Biochemist: A serine at the start of a helix, with hydrophobic side chains close by, marks the site on this bacterial acyl carrier protein. The binder is a nanobody, and both chains are numbered sequentially.

Target: MTNLTRDDVLQTVRRLIVEVVGDDLDMTGPIELATSFGRDLELESIEFVALAEKLQQHYGDAVDFTAWLADKDLDEIIALTVGDLVEYIAACRS

Starting nanobody: EVQLVESGGGLVQAGDSLRLSCTASGRILGHQLMAWFRQAPGKEREFVSVILAALDIIDYADSVRGRFSISADSAKNTVYLQMNSLKPEDTAVYYCAVTSGGFGALGRGLGAYDHWGQGTQVTVSS

Folding the sequences together gives this model.
């Protein structure tokens, strides 16, 4: 079920990104695993926080995004991709 | 209309500690990048540390890592810089800065920050 779980997570991540960014997303192209939050989506700090809060609410106690981010420096966080997030969530799967 | 006021600077001896505070006059929700920069005489302003408090994202310049610690108190709308094991090389005017702008834009770069405090002088004698 690992591939199906990753597909479900990717679909959820895409939906929540759309909720945070809105109509401006049509100008950025498709959201794929290689898409970076900072470089490709160019999220504002407020938007990145909002996305993390929506994901935490969706997955509940199965994940801990604050803990996951805490071991990363700012350069690593700026370079995070949708794929990095999907893999983290899939590894935590509940 | 955010105004930032730094405090806590002063004259200390090498090896001493100081804690700087940066208090915002408006409400800050912890969703903004807040940073400390410093400028030594005759040098360019340089990054010291950054925090995004809502997600506990913290980073430091290599020159201060292990000696300085950044933190925030959302209830007081204040960011702190705890400076331990101070060296004469740490002598500078320290500036607080904030932005809610592009997360992927260089959080270490001066151009990323929209609002700046007036600065507080830290002098470390040998």
């Amino acid at each position: 079920m690992t591939n199906l779980t990753r597909d479900d997570v990717l679909q959820t991540v895409r939906r929540l990104i759309v909720e945070v960014v809105g109509d401006d997303l049509d100008m950025t192209g498709p959201i794929e695993l290689a898409t970076s939050f900072g470089r490709d989506l160019e999220l504002e700090s407020i938007e990145f926080v909002a996305l993390a809060e929506k994901l935490q609410q969706h997955y509940g106690d199965a994940v801990d995004f604050t803990a996951w981010l805490a071991d990363k420096d700012l350069d690593e966080i700026i370079a995070l991709t949708v794929g990095d997030l999907v893999e983290y969530i899939a590894a935590c799967r509940s | 209309e955010v105004q930032l006021v730094e405090s806590g600077g002063g004259l200390v001896q090498a090896g001493d500690s100081l804690r700087l505070s940066c208090t915002a006059s408006g409400r800050i929700l912890g969703h903004q990048l807040m940073a400390w920069f410093r400028q030594a005489p005759g040098k360019e302003r340089e990054f010291v540390s950054v925090i995004l408090a809502a997600l506990d994202i913290i980073d430091y310049a290599d020159s201060v890592r292990g000696r300085f610690s950044i933190s925030a108190d959302s209830a007081k709308n204040t960011v702190y810089l705890q400076m331990n094991s101070l060296k004469p090389e740490d002598t500078a005017v320290y500036y607080c800065a904030v932005t809610s702008g592009g997360f992927g834009a260089l959080g270490r770069g001066l151009g990323a920050y929209d609002h700046w405090g007036q600065g507080t002088q830290v002098t470390v004698s040998s």

Structural biologist: That serine is the target's S45. Every structure and outcome here is computed, and nothing is measured.

Biochemist: The first trial is L52N+G101S. The binder's L52, in CDR2, rests on the target's S45 and V49, while G101, in CDR3, grazes E44 and S45. Does predicted binding improve or worsen?

Structural biologist: It worsens greatly, and no reliable pose emerges. Asparagine may be too polar for V49, though G101S could contribute.

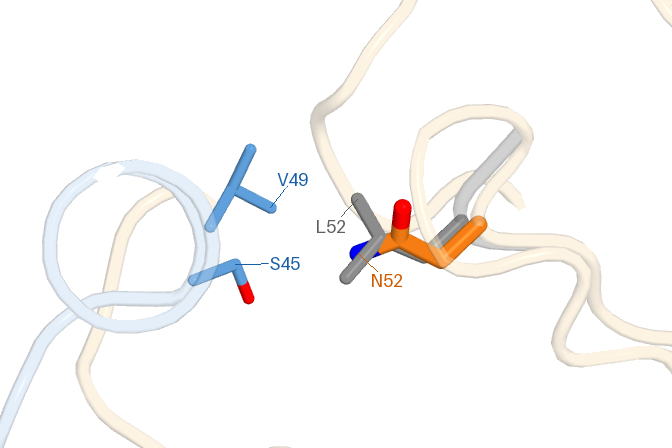
L52N near target S45 and V49, with the old side chain gray, the new one orange and target residues blue. These views use one predicted model apiece and draw its polar contacts as dashes; the text follows the consensus of the predictions, so the two can differ.

Biochemist: Would you expect G101W+R108D to destabilise the complex? R108, also in CDR3, has no lasting target contact.

Structural biologist: No, predicted stability stays about the same, and we keep the starting design. W101 only skims E44 and S45, and D108 stays clear, so neither seems to add anything.

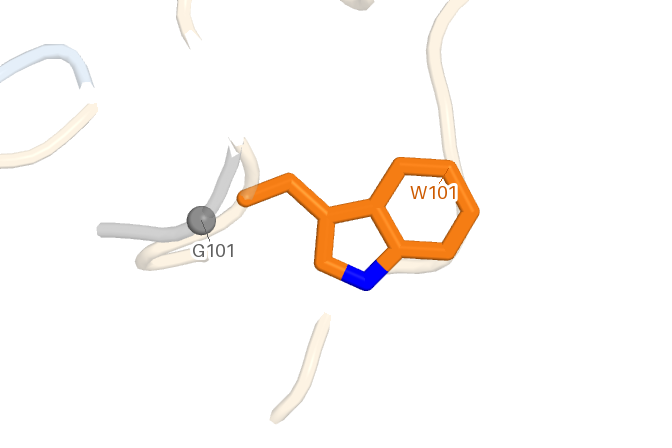
G101W, with no target residue near enough to draw.

Biochemist: In CDR2, D56 lies against the target's T66 and I57 against I77. Is D56E+I57D predicted to bind worse than the running best?

Structural biologist: Yes, far worse, with no trustworthy pose. A charge beside hydrophobic I77 is a plausible cause, but the longer E56 may also matter.

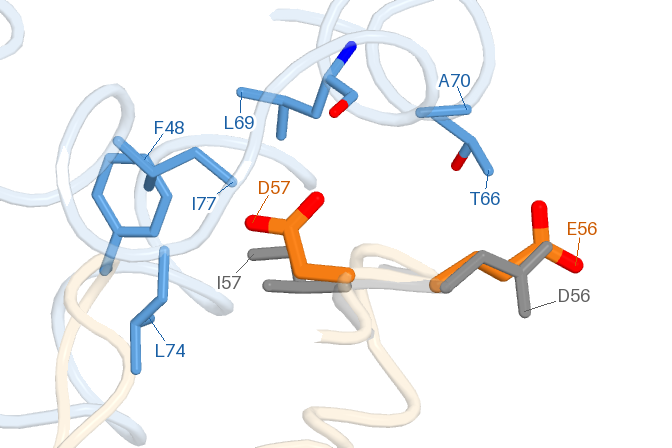
D56E+I57D near target T66, L69 and I77.

Biochemist: H31, in CDR1, touches the target's I46 and V49 and makes a backbone hydrogen bond to S45. A54, in CDR2, also meets V49. How would you classify H31Y+A54D?

Structural biologist: Affinity-reducing in the prediction, and the pose is uncertain. A larger ring may crowd this patch, or aspartate may suit V49 poorly.

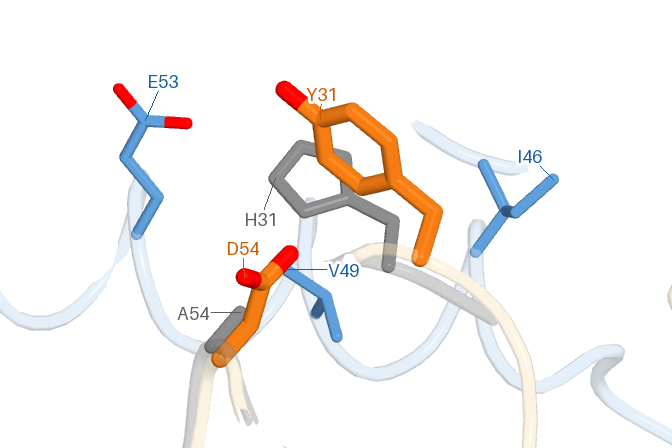
H31Y+A54D near target I46, V49 and E53.

Biochemist: H31A+G104F changes that histidine and a CDR3 glycine that brushes the target's G38, L43 and I78. Does modelled binding rise or fall?

Structural biologist: It rises, making this the running best. A31 keeps the histidine's contacts, and F104 nestles among F37, G38, L43, F48, I77 and I78. The binder's F103 gains L74 but loses F48 and its backbone bond with L43. The new ring probably fills a hydrophobic hollow, though the mutations aren't separated.

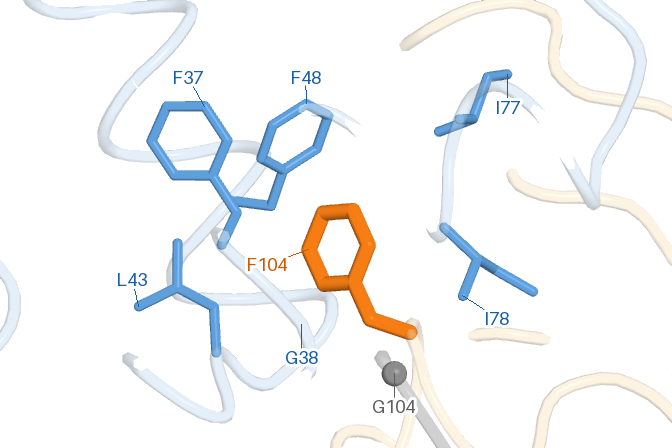
G104F among target F37, G38, L43, F48, I77 and I78.

Biochemist: Would L33Y+F104L be expected to destabilise the complex? L33, in CDR1, scarcely reaches S45, and F104 occupies that hollow.

Structural biologist: No, stability is likely about unchanged, so the running best stands. Y33 meets S45 and L74, while F103 loses both. L104 packs only against F48 but forms a backbone bond with L43. Gains and losses may cancel.

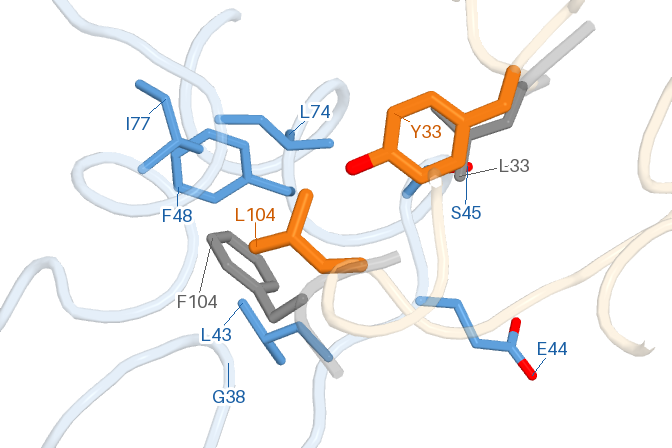
L33Y+F104L near target L43, S45, F48 and L74.

Biochemist: G101T+F104V replaces the glycine grazing E44 and the ring in the hollow. Is it computed to bind worse than the running best?

Structural biologist: Yes, it is worse. T101 still only brushes E44, and V104 retains just G38. F103 recovers F48 and its L43 bond while losing L74. Valine looks too short to fill the space.

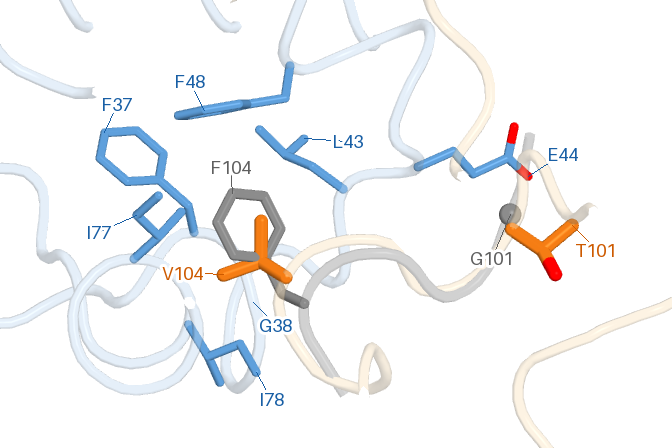
G101T+F104V near target G38, L43, E44 and F48.

Biochemist: Classify L52I+D59V for me. L52 sits on S45 and V49, and D59, in CDR2, touches the target's L74.

Structural biologist: Strongly affinity-reducing, by prediction, with no dependable pose. Both replacements are hydrophobic and face hydrophobic partners, so the contacts don't explain it. Branching near the backbone might fit badly.

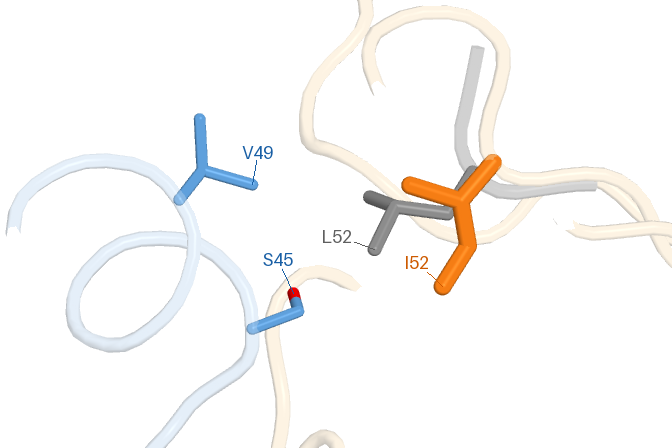
L52I near target S45 and V49.

Biochemist: What about A31I+F103T? A31 contacts S45, I46 and V49, and F103 leans on S45, L74 and I77. Is predicted binding better or worse?

Structural biologist: Much worse, and the nanobody can't be placed reliably. Threonine may cover too little of I77, or isoleucine may be awkward at 31.

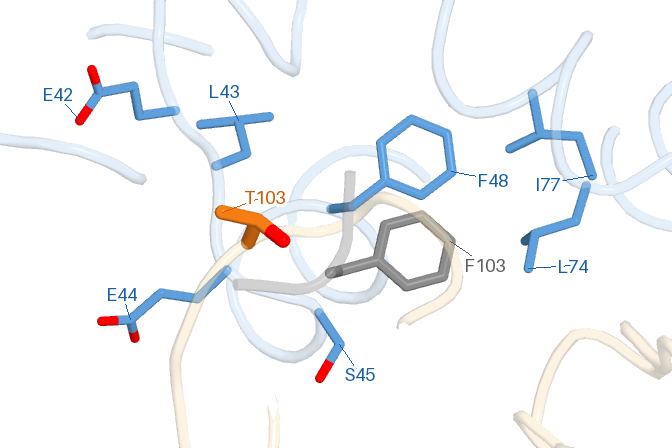
F103T near target S45, L74 and I77.

Biochemist: F103L+L106D changes the same ring, plus a CDR3 leucine with no persistent contact. Would you expect destabilisation?

Structural biologist: No, the complex is likely stabilised, and this becomes the running best. L103 keeps S45 and I77 and adds a backbone hydrogen bond to S45, while A31 loses its own. D106 touches I78, and the binder's R108 now rests on L74 and forms a salt bridge with the target's D75. The loop may settle better, through either mutation or both.

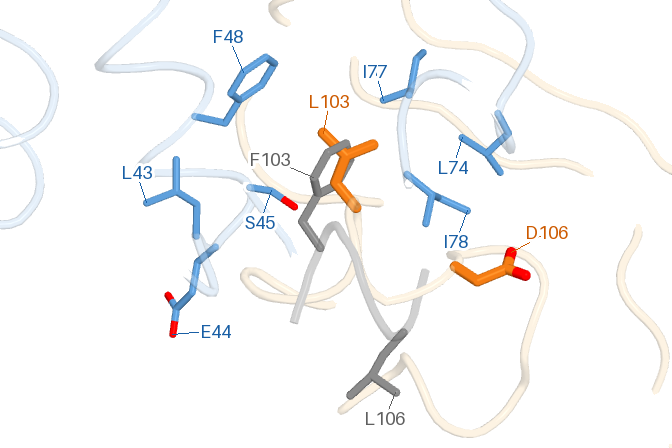
F103L+L106D near target S45, I77 and I78.

Biochemist: A31 still touches I46 and V49, and L55, in CDR2, lies against the target's F48, V49 and L69. Is A31I+L55Q predicted to fall behind the running best?

Structural biologist: Yes, far behind, without a credible pose. Glutamine would put a polar amide on an oily surface, although A31I has now appeared twice in losing pairs.

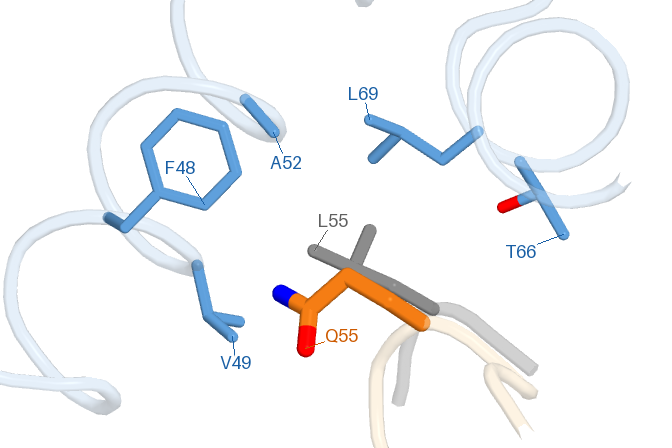
L55Q near target F48, V49 and L69.

Biochemist: How do you class D56Q+F104E, which alters the T66 contact and the ring in the hollow?

Structural biologist: As sharply reducing predicted affinity, with the pose unresolved. Burying a carboxylate among F37, L43 and I78 is probably costly, though D56Q may share the blame.

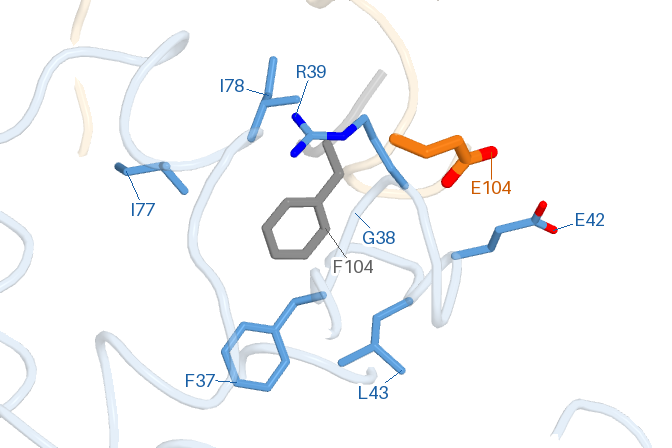
F104E near target F37, L43, I77 and I78.

Biochemist: The binder's S100, in CDR3, packs against I46 and hydrogen-bonds with S45 through backbone atoms. R108 holds L74 and D75. Does S100H+R108I help or hurt modelled binding?

Structural biologist: It hurts. H100 merely skims E44 and S45, I108 hardly reaches L74, and D106 leaves I78. L55 gains A52 and L103 gains F48, but that apparently can't offset the lost hydrogen bonds and salt bridge.

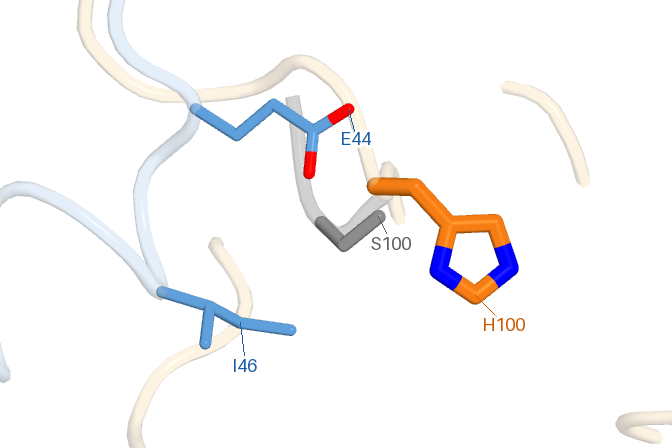
S100H near target E44 and I46.

Biochemist: Would you expect G101N+F104Y to destabilise the complex? G101 grazes E44 and S45, and F104 remains in its hollow.

Structural biologist: Yes, likely severely, and no convincing pose appears. The hollow may have no room or partner for a hydroxyl, but asparagine could also disturb the loop.

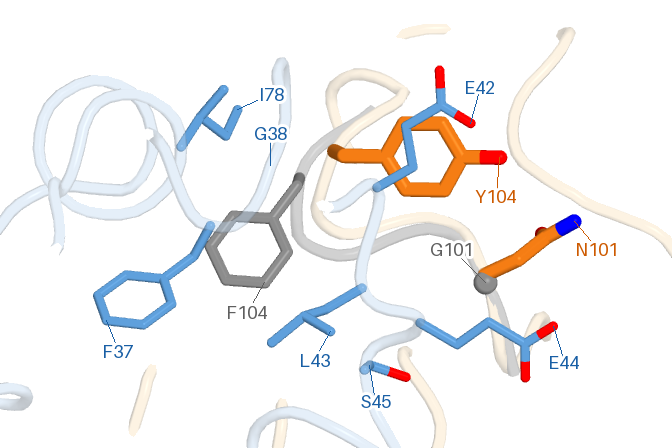
G101N+F104Y near target F37, G38, L43 and E44.

Biochemist: L52Y+F104L changes the leucine resting on V49 and that same ring. Is its predicted binding worse than the running best's?

Structural biologist: Yes, far worse, with no settled pose. L104 is tolerated in the earlier pairing, which casts suspicion on bulky Y52, although CDR3 has since changed.

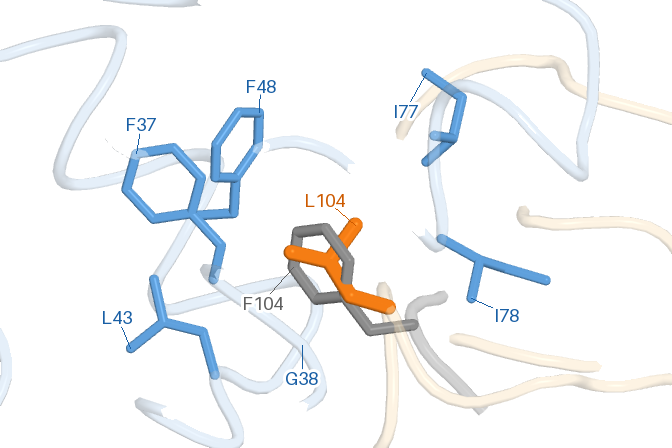
F104L near target F37, L43, F48 and I78.

Biochemist: Where would you put A31N+I57T? A31 touches I46 and V49, and I57 touches I77.

Structural biologist: It is predicted to be strongly affinity-reducing, and the pose is unreliable. Both mutations bring polar groups to hydrophobic partners, so either could be responsible.

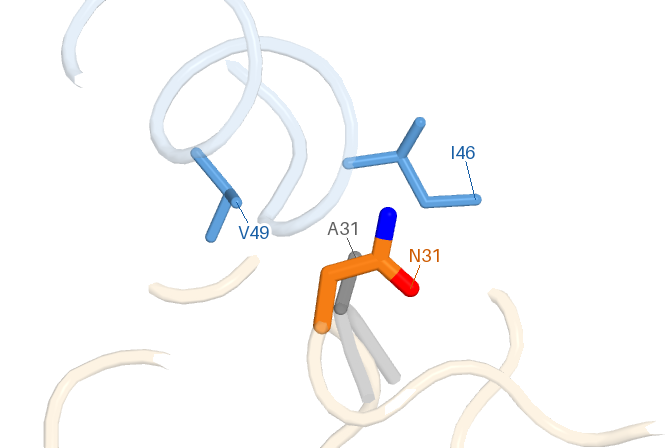
A31N near target I46 and V49.

Biochemist: A105D+G107P changes two CDR3 residues, neither in steady contact with the target. Does computed binding improve or worsen?

Structural biologist: It improves, and both mutations are carried forward. P107 lies against L74 and I78, while D105 stays clear. In CDR1, A31 regains its bond to S45, Q32 meets I46 and L33 meets S45, although L103 loses its S45 bond. Proline may stiffen the loop as well as add hydrophobic contact, but its share isn't isolated.

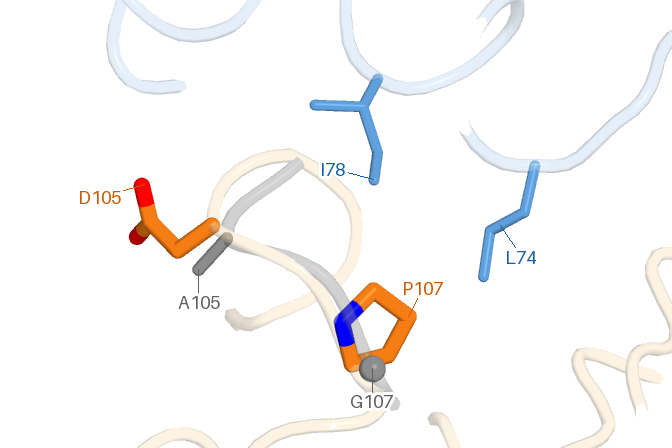
A105D+G107P near target L74 and I78.

Biochemist: Which design is best overall?

Structural biologist: That one, carrying H31A+F103L+G104F+A105D+L106D+G107P. It is predicted to bind far better than the start, with a confidently modelled interface.

Final nanobody: EVQLVESGGGLVQAGDSLRLSCTASGRILGAQLMAWFRQAPGKEREFVSVILAALDIIDYADSVRGRFSISADSAKNTVYLQMNSLKPEDTAVYYCAVTSGGLFDDPRGLGAYDHWGQGTQVTVSS

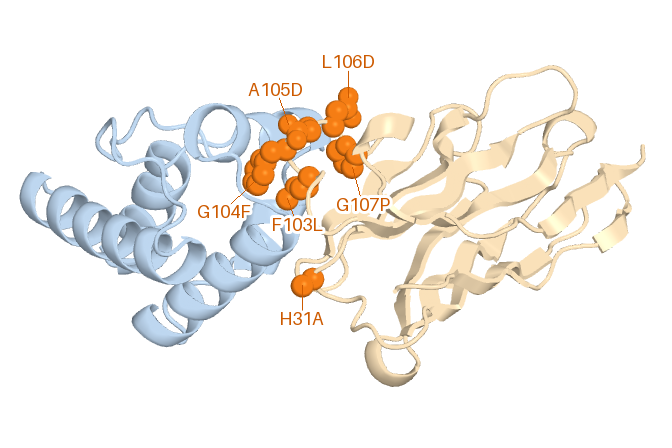
The final complex, with the target pale blue, the binder pale orange and the mutated side chains as orange spheres.

Biochemist: So what does this target want from a binder?

Structural biologist: The predictions favor hydrophobic side chains of the proper shape. In CDR3, that means phenylalanine at 104 among the target's F37, L43, F48 and I78, leucine at 103 against F48 and I77, and proline at 107 over L74 and I78. In CDR2, they favor keeping L52, A54 and L55 around V49, and I57 on I77. Polar anchors complete the interface: small residues at 31 and 100 allow backbone hydrogen bonds to S45, and R108 pairs with D75.

They disfavor polar or charged replacements at the hydrophobic contacts, valine or tyrosine at 104, bulk at 100, and replacing L52, though aspartate is accommodated at 105 and 106. Because the mutations come in pairs, each single-position preference remains an inference.